# Fitting a nanobody to the edge of a β-strand

An exposed β-strand poses a double chemical problem. Its backbone offers hydrogen bonds only to a precisely aligned partner, which must also accommodate the oily and polar side chains nearby. Here the strand belongs to a gamma-butyrobetaine hydroxylase-like N-terminal domain-containing protein from Gammaproteobacteria.

Target sequence: MQPKTKPTDIILHNQSRTLELLFDNGERFQLPWEYLRVFSPSKEVRARFGKDRILVLDKQDVVLEKIKPIGNYAVKLYFSDGHNSGLYDWRFLYELGINQASYWQEHLDRVAQLDN

Starting nanobody: QWQLVESGGGLVQAGGSLRLSCTASGFTLGDYAVGWYRQTAGNEREWVAFITRSGGTDYADSVKGRFTISRDNAKNTVYLQMNSLKPEDTAVYYCAAGYFAPDSGGGGYDYWGQGTPVTVSS

A model of the two together, with the target as the first chain:
């Protein structure tokens, strides 16, 4: 786990449907809105990022409508499907960024298993 | 007590230049991303450009290469330098400040100015 880091820039890309984060350690991430919605931390009572987490489906068209800063440590994300209960702290956003490819592949694999 | 005030608008010939200013009072603009938007009658506001807290910039395709956004945090001001102006740039121009910089739409900005009209005659 990196020492405390925080974003210096947050950019909402409506055309590509991504949230861009530049952290103070120089890391830069492009996080799809669908990815943020699928991995919302509001479902953490279930095994987050594990086999037991709730499999969130059909969010390819979700719109990130609002971002609200919470203190100096997090943002709350408001999605077009009415989901707004996730508190995305900086550590979690960084984790999502670093693990984007692997987490998304895990999601796709789980979705493919449902089709079988 | 907080305000964003645009200035520098006016009437200009096609091919000319204007510099718009967006000055904050009541808060520190350097803590925010700032966007410029423009609006013509009967249409939605169109994103023009943004500048992030760290100075990153981006522009709508229609203004790339002609407009430059910059900030001077000591003066609590953001500028939009508009060169090679065209009649289709005619609009009311608004600045907005917020925690993040959307590249379209105005959602998520906390502070909006009242607008400054720009008319580009042919």
């Amino acid at each position: 786990m990196q020492p405390k880091t925080k974003p210096t820039d947050i950019i909402l890309h409506n055309q590509s449907r991504t949230l861009e984060l530049l952290f103070d350690n120089g890391e830069r991430f492009q996080l799809p809105w669908e990815y943020l919605r699928v991995f919302s931390p509001s479902k953490e009572v279930r095994a987050r990022f594990g086999k037991d987490r709730i499999l969130v489906l059909d969010k390819q068209d979700v719109v990130l409508e609002k971002i609200k800063p919470i203190g100096n440590y997090a943002v709350k994300l408001y999605f077009s499907d009415g989901h707004n209960s996730g508190l995305y702290d900086w550590r979690f956003l960084y984790e999502l960024g670093i693990n984007q490819a692997s987490y998304w592949q895990e999601h796709l694999d789980r979705v493919a298993q449902l089709d079988n | 007590q907080w305000q964003l005030v645009e200035s520098g608008g006016g009437l200009v010939q096609a091919g000319g230049s204007l510099r718009l200013s967006c000055t904050a009072s009541g808060f520190t603009l350097g803590d925010y991303a700032v966007g410029w938007y423009r609006q013509t009658a009967g249409n939605e506001r169109e994103w023009v450009a943004f500048i992030t807290r760290s100075g990153g910039t981006d522009y709508a395709d229609s203004v790339k290469g002609r407009f430059t956004i910059s900030r001077d945090n000591a003066k609590n001001t953001v500028y939009l330098q508009m060169n090679s102006l065209k009649p289709e740039d005619t609009a009311v121009y608004y600045c907005a400040a917020g925690y993040f910089a959307p590249d379209s739409g105005g959602g998520g900005y906390d502070y909006w100015g009242q607008g400054t009209p720009v008319t580009v005659s042919s």

Every judgment about binding comes from scoring interfaces in predicted structures, with nothing measured. Numbering is sequential along each chain, without an antibody scheme. Mutations are always in the nanobody, and each mutant is made from and compared with the working design, the best so far.

## Ser54Tyr and Tyr99Leu

Ser54, in the CDR2 loop, hydrogen-bonds to target Asp9, while Tyr99 in CDR3 rests against target Ile10, Pro69 and Trp90. With both replaced, predicted affinity falls sharply. No reliable complex emerges, so explanations are tentative: tyrosine may crowd Asp9, and leucine may cover too little of the hydrophobic patch.

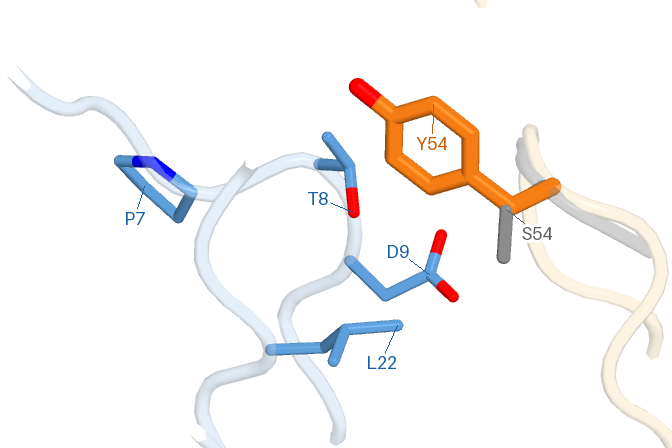
Ser54Tyr overlaid on the earlier pose near target Asp9 and Leu22, with the old side chain gray, the new orange and the target blue. Throughout, dashed lines are the polar contacts of just the one model drawn; the description keeps to bonds found in a majority of the models.

## Asp103Thr and Ser104Asn

In CDR3, Asp103 pairs backbones with target Leu12 and hydrogen-bonds to His13 and the Asn14 backbone; Ser104 also bonds to Asn14. This mutant is much less likely to bind, by the model. Its placement is uncertain, perhaps because these bonds depend on side-chain shape as well as polarity.

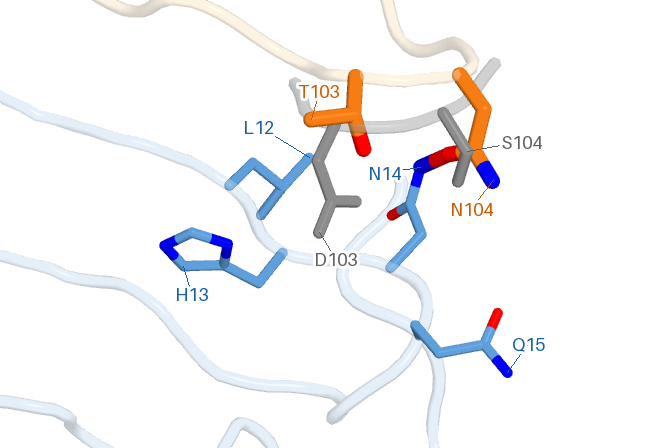
Asp103Thr and Ser104Asn beside target Leu12 through Gln15.

## Ser104Gly and Gly108Asp

Ser104 bonds to target Asn14, whereas Gly108 has no lasting contact. The pair is predicted to be harmless, but brings no gain and is not kept. Gly104 gives up the serine's bonds, and Asp108 only grazes target Lys66. A new bond from the Asp103 backbone to target Asn14 may compensate.

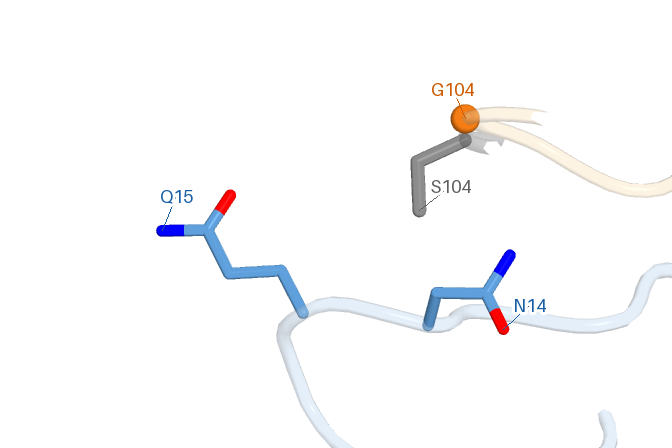
Ser104Gly beside target Asn14 and Gln15.

## Tyr99Arg and Ala101Val

Tyr99 covers the patch around target Pro69, and Ala101 pairs its backbone with target Ile10 and Leu12. Predicted affinity drops steeply, and the model cannot settle on a complex. Arginine may put charge on an oily surface, while branched valine may hinder the close approach of the backbones.

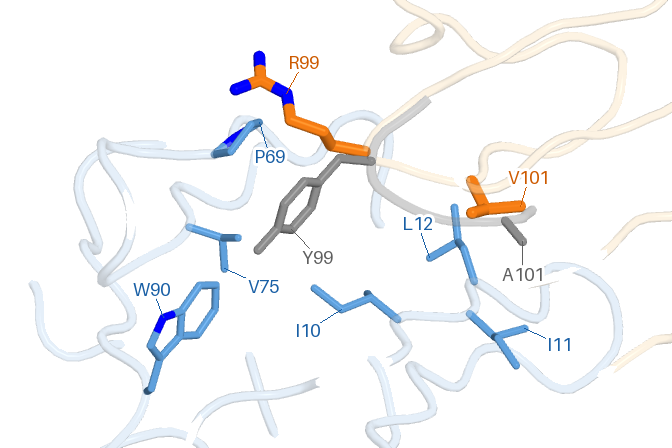
Tyr99Arg and Ala101Val overlaid on the earlier pose near target Ile10, Leu12 and Pro69.

## Asp103Met and Ser104Thr

Asp103 and Ser104 supply the hydrogen bonds around target His13 and Asn14. These replacements are predicted to be very harmful, leaving no trustworthy pose. Threonine retains a hydroxyl, but methionine cannot reproduce a carboxylate's bonding, which may contribute.

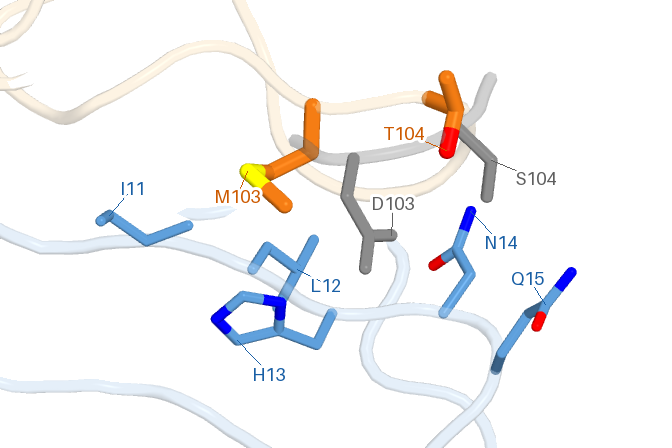
Asp103Met and Ser104Thr along target Ile11 through Gln15.

## Thr52Arg and Asp103Gln

Thr52 in CDR2 bonds to target Asp9 and lies against Ile11; Asp103 meets target His13 further along the strand. By the model, binding becomes far less likely. There is no dependable structure, but both new side chains are longer and may overshoot their partners.

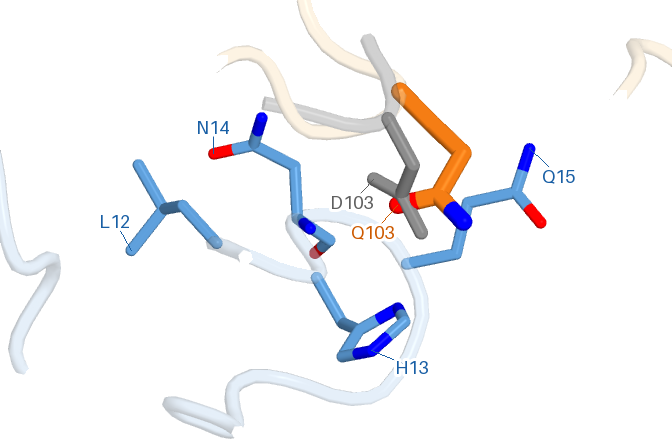
Asp103Gln overlaid on the earlier pose beside target His13 and Asn14.

## Tyr99Trp and Pro102Gln

Tyr99 contacts target Ile10, Pro69 and Trp90, and Pro102 leans on target Leu12. Predicted affinity rises greatly, and this mutant becomes the working design.

Trp99 keeps target Ile10 and Pro69, leaves Trp90, and adds Ile67, Lys68 and Val75. Gln102 only brushes target Leu12 and Asn14, while Ala101 now nestles against target Ile11. The larger indole ring plausibly fills the hydrophobic patch better, though removing proline could also let the loop settle. The two contributions cannot be separated.

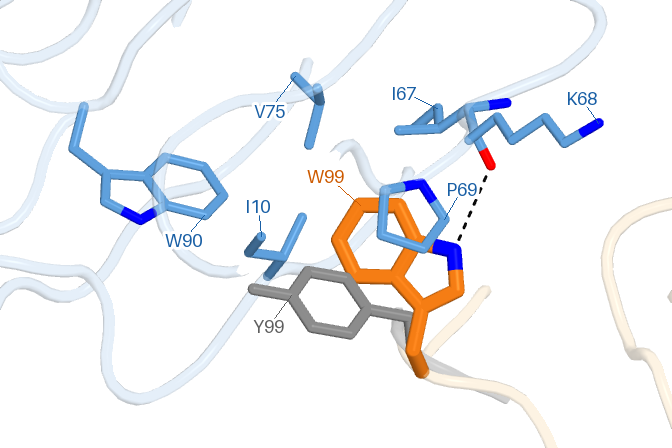
Tyr99Trp among target Ile10, Ile67, Lys68, Pro69, Val75 and Trp90.

## Phe50Leu and Ala101Leu

Phe50 and Ala101 both touch target Ile11, from different loops. Two leucines here are predicted to be severely harmful, and the nanobody finds no convincing position. The smaller residue at 50 may lose contact, while the larger one at 101 may force the paired backbones apart.

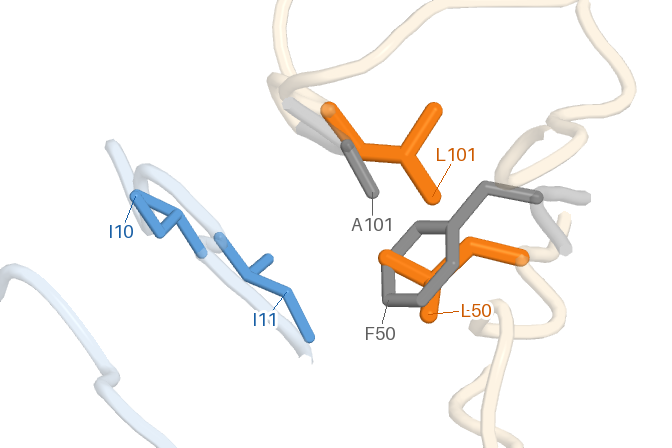
Phe50Leu and Ala101Leu near target Ile10 and Ile11.

## Thr52Ile and Asp103Thr

Thr52 hydrogen-bonds to target Asp9, and Asp103 lies against target His13. The result is a large fall in predicted affinity. Ile52 still touches target Asp9 and Ile11 but has no hydroxyl to donate a bond. Thr103 retains the bonds to target Leu12 and Asn14 but loses His13. Either loss could matter, so backbone pairing alone seems insufficient.

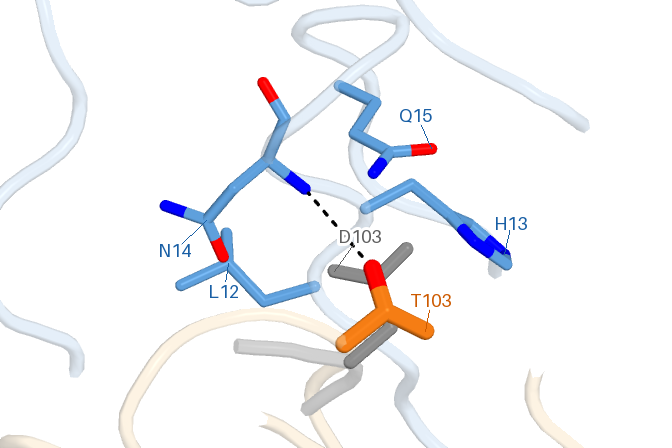
Asp103Thr beside target Leu12, His13 and Asn14.

## Thr52Tyr and Gly56Arg

Thr52 bonds to target Asp9, which Gly56 scarcely reaches. The model makes this mutant far less likely to bind. Tyr52 loses the hydrogen bond, and Phe50 parts from target Ile11. Arg56 forms a salt bridge with target Glu20 but also approaches target Arg28. Repulsion and disturbed packing may outweigh the new attraction.

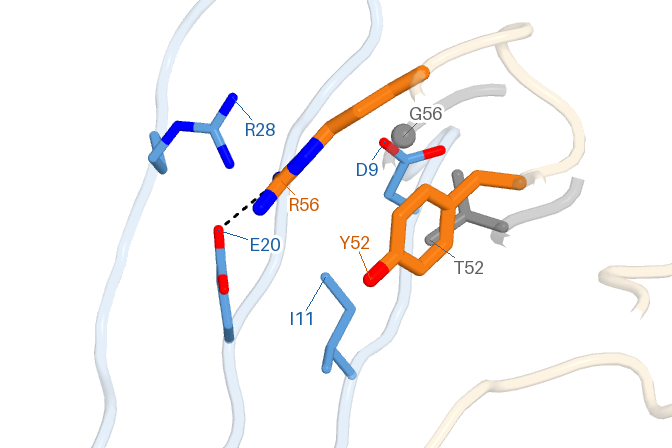
Thr52Tyr and Gly56Arg with target Asp9, Ile11, Glu20 and Arg28.

## Phe100Met and Asp103Phe

Phe100 sits among target Ile10, Leu12 and Ile67, while Asp103 bonds to target Leu12 and Asn14. Predicted affinity falls heavily. Met100 keeps the ring's neighbors and adds target Lys66, and Arg53 gains a bond to the target Pro7 backbone. Phe103 lies on target Ile11 and His13 without either of aspartate's bonds, suggesting that nonpolar contact is a poor substitute there.

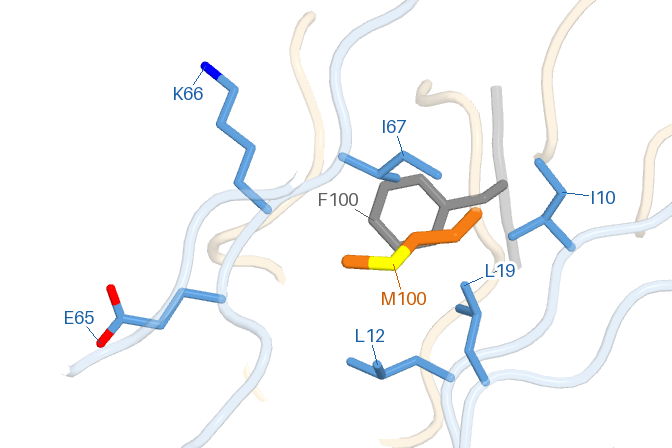
Phe100Met among target Ile10, Leu12, Lys66 and Ile67.

## Phe50Trp and Arg53Thr

Phe50 contacts target Ile11, and Arg53 skims target Pro7 through Asp9. Together the mutations are predicted to be harmful. Trp50 keeps the Ile11 contact, and Thr53 bonds to the target Thr8 backbone. Elsewhere, Trp99 trades target Ile67 for Lys6 and Trp90, and Asp103 loses its pairing with target Leu12. Changes in CDR2 may thus pull CDR3 out of alignment.

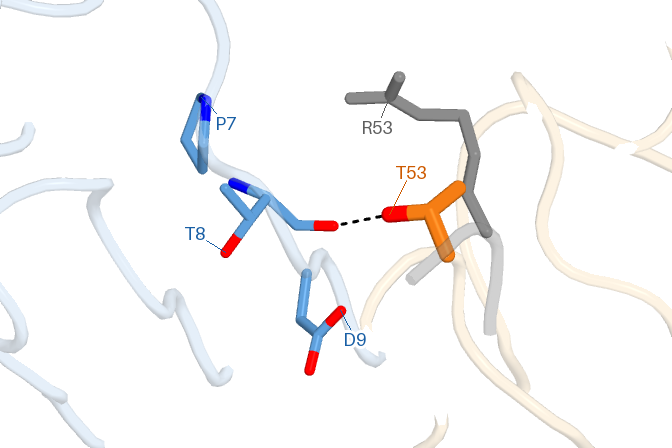
Arg53Thr beside target Pro7, Thr8 and Asp9.

## Thr52Leu and Trp99Arg

Thr52 bonds to target Asp9, while Trp99 spans the hydrophobic patch. Binding is much less likely in the model. Leu52 keeps contact without the hydrogen bond. Arg99 bonds to the target Gly71 backbone but retains only Pro69 from the patch, and Phe100 exchanges target Leu12 for Pro69 and Val75. Poorer coverage and the missing Asp9 bond may both contribute.

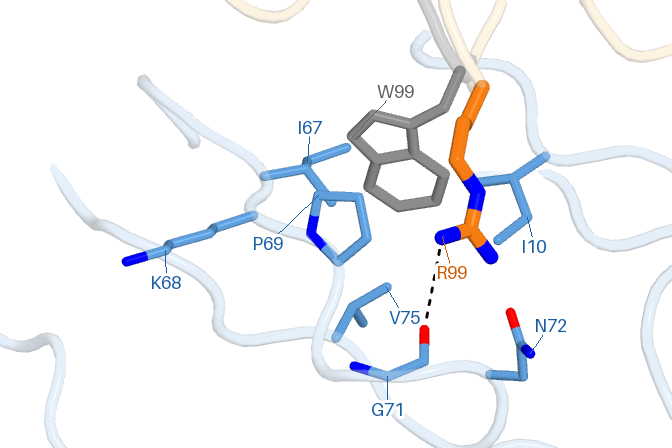
Trp99Arg near target Ile10, Pro69, Gly71 and Val75.

## Phe50Met and Ala101Tyr

Phe50 and Ala101 share target Ile11, with alanine also pairing along the strand. Predicted affinity plunges, and the complex cannot be placed reliably. As with valine and leucine, bulk at 101 may obstruct pairing, although losing the ring at 50 could also matter.

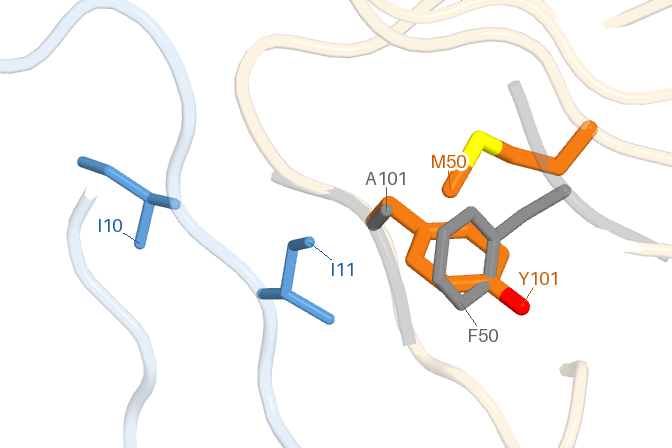
Phe50Met and Ala101Tyr near target Ile10 and Ile11.

## Arg53Ser and Phe100Arg

Arg53 lightly touches target Pro7 through Asp9, and Phe100 rests on target Ile10, Leu12 and Ile67. This combination is predicted to be strongly harmful. No credible pose shows why, but placing a charge among those oily side chains would probably be costly.

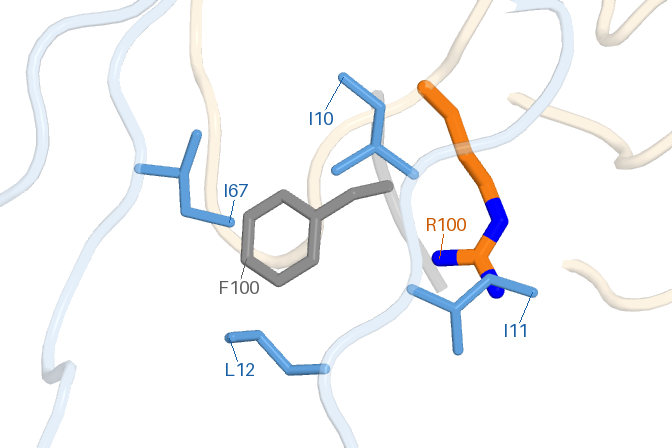
Phe100Arg near target Ile10, Leu12 and Ile67.

## Ser104Gly and Gly106Ile

Ser104 touches and bonds to target Asn14; Gly106 has no stable partner. Predicted affinity rises, and both mutations join the working design. Gly104 just reaches Asn14, Ile106 makes no persistent target contact, and the Asp103 backbone gains a bond to Asn14. That bond also appears in the neutral Ser104Gly and Gly108Asp mutant, so the contacts leave this gain unexplained.

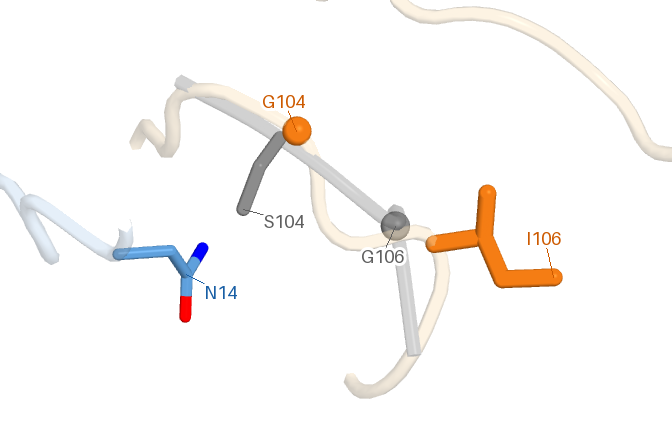
Ser104Gly and Gly106Ile with target Asn14.

## What the target asks of a binder

The best design carries Tyr99Trp, Pro102Gln, Ser104Gly and Gly106Ile. Its interface is confidently modelled, with Gln102 now bonding to target Asn14, and its predicted affinity is far above the starting nanobody's.

Final nanobody: QWQLVESGGGLVQAGGSLRLSCTASGFTLGDYAVGWYRQTAGNEREWVAFITRSGGTDYADSVKGRFTISRDNAKNTVYLQMNSLKPEDTAVYYCAAGWFAQDGGIGGYDYWGQGTPVTVSS

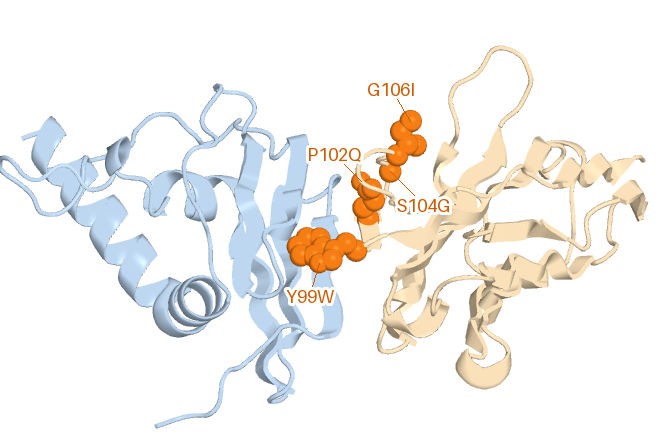
The final complex, with the target pale blue, the nanobody pale orange and mutated side chains as orange spheres.

The predictions favor a binder that pairs its backbone at 101 and 103 with target Ile10 and Leu12. Because mutations come in pairs, individual preferences remain inferences: small alanine at 101, and aspartate at 103 beside target His13 and Asn14. Aromatic Trp99 and Phe100 suit the patch formed by target Ile10, Leu12, Ile67, Pro69 and Val75. In CDR2, Phe50 covers target Ile11, while Thr52 and Ser54 offer compact hydroxyl groups to target Asp9.

Position 104 can do without a side chain. The predictions argue against bulk at 101, arginine at 99 or 100, and replacing the short polar residues at 52 and 103, even when the mutant gains contacts elsewhere.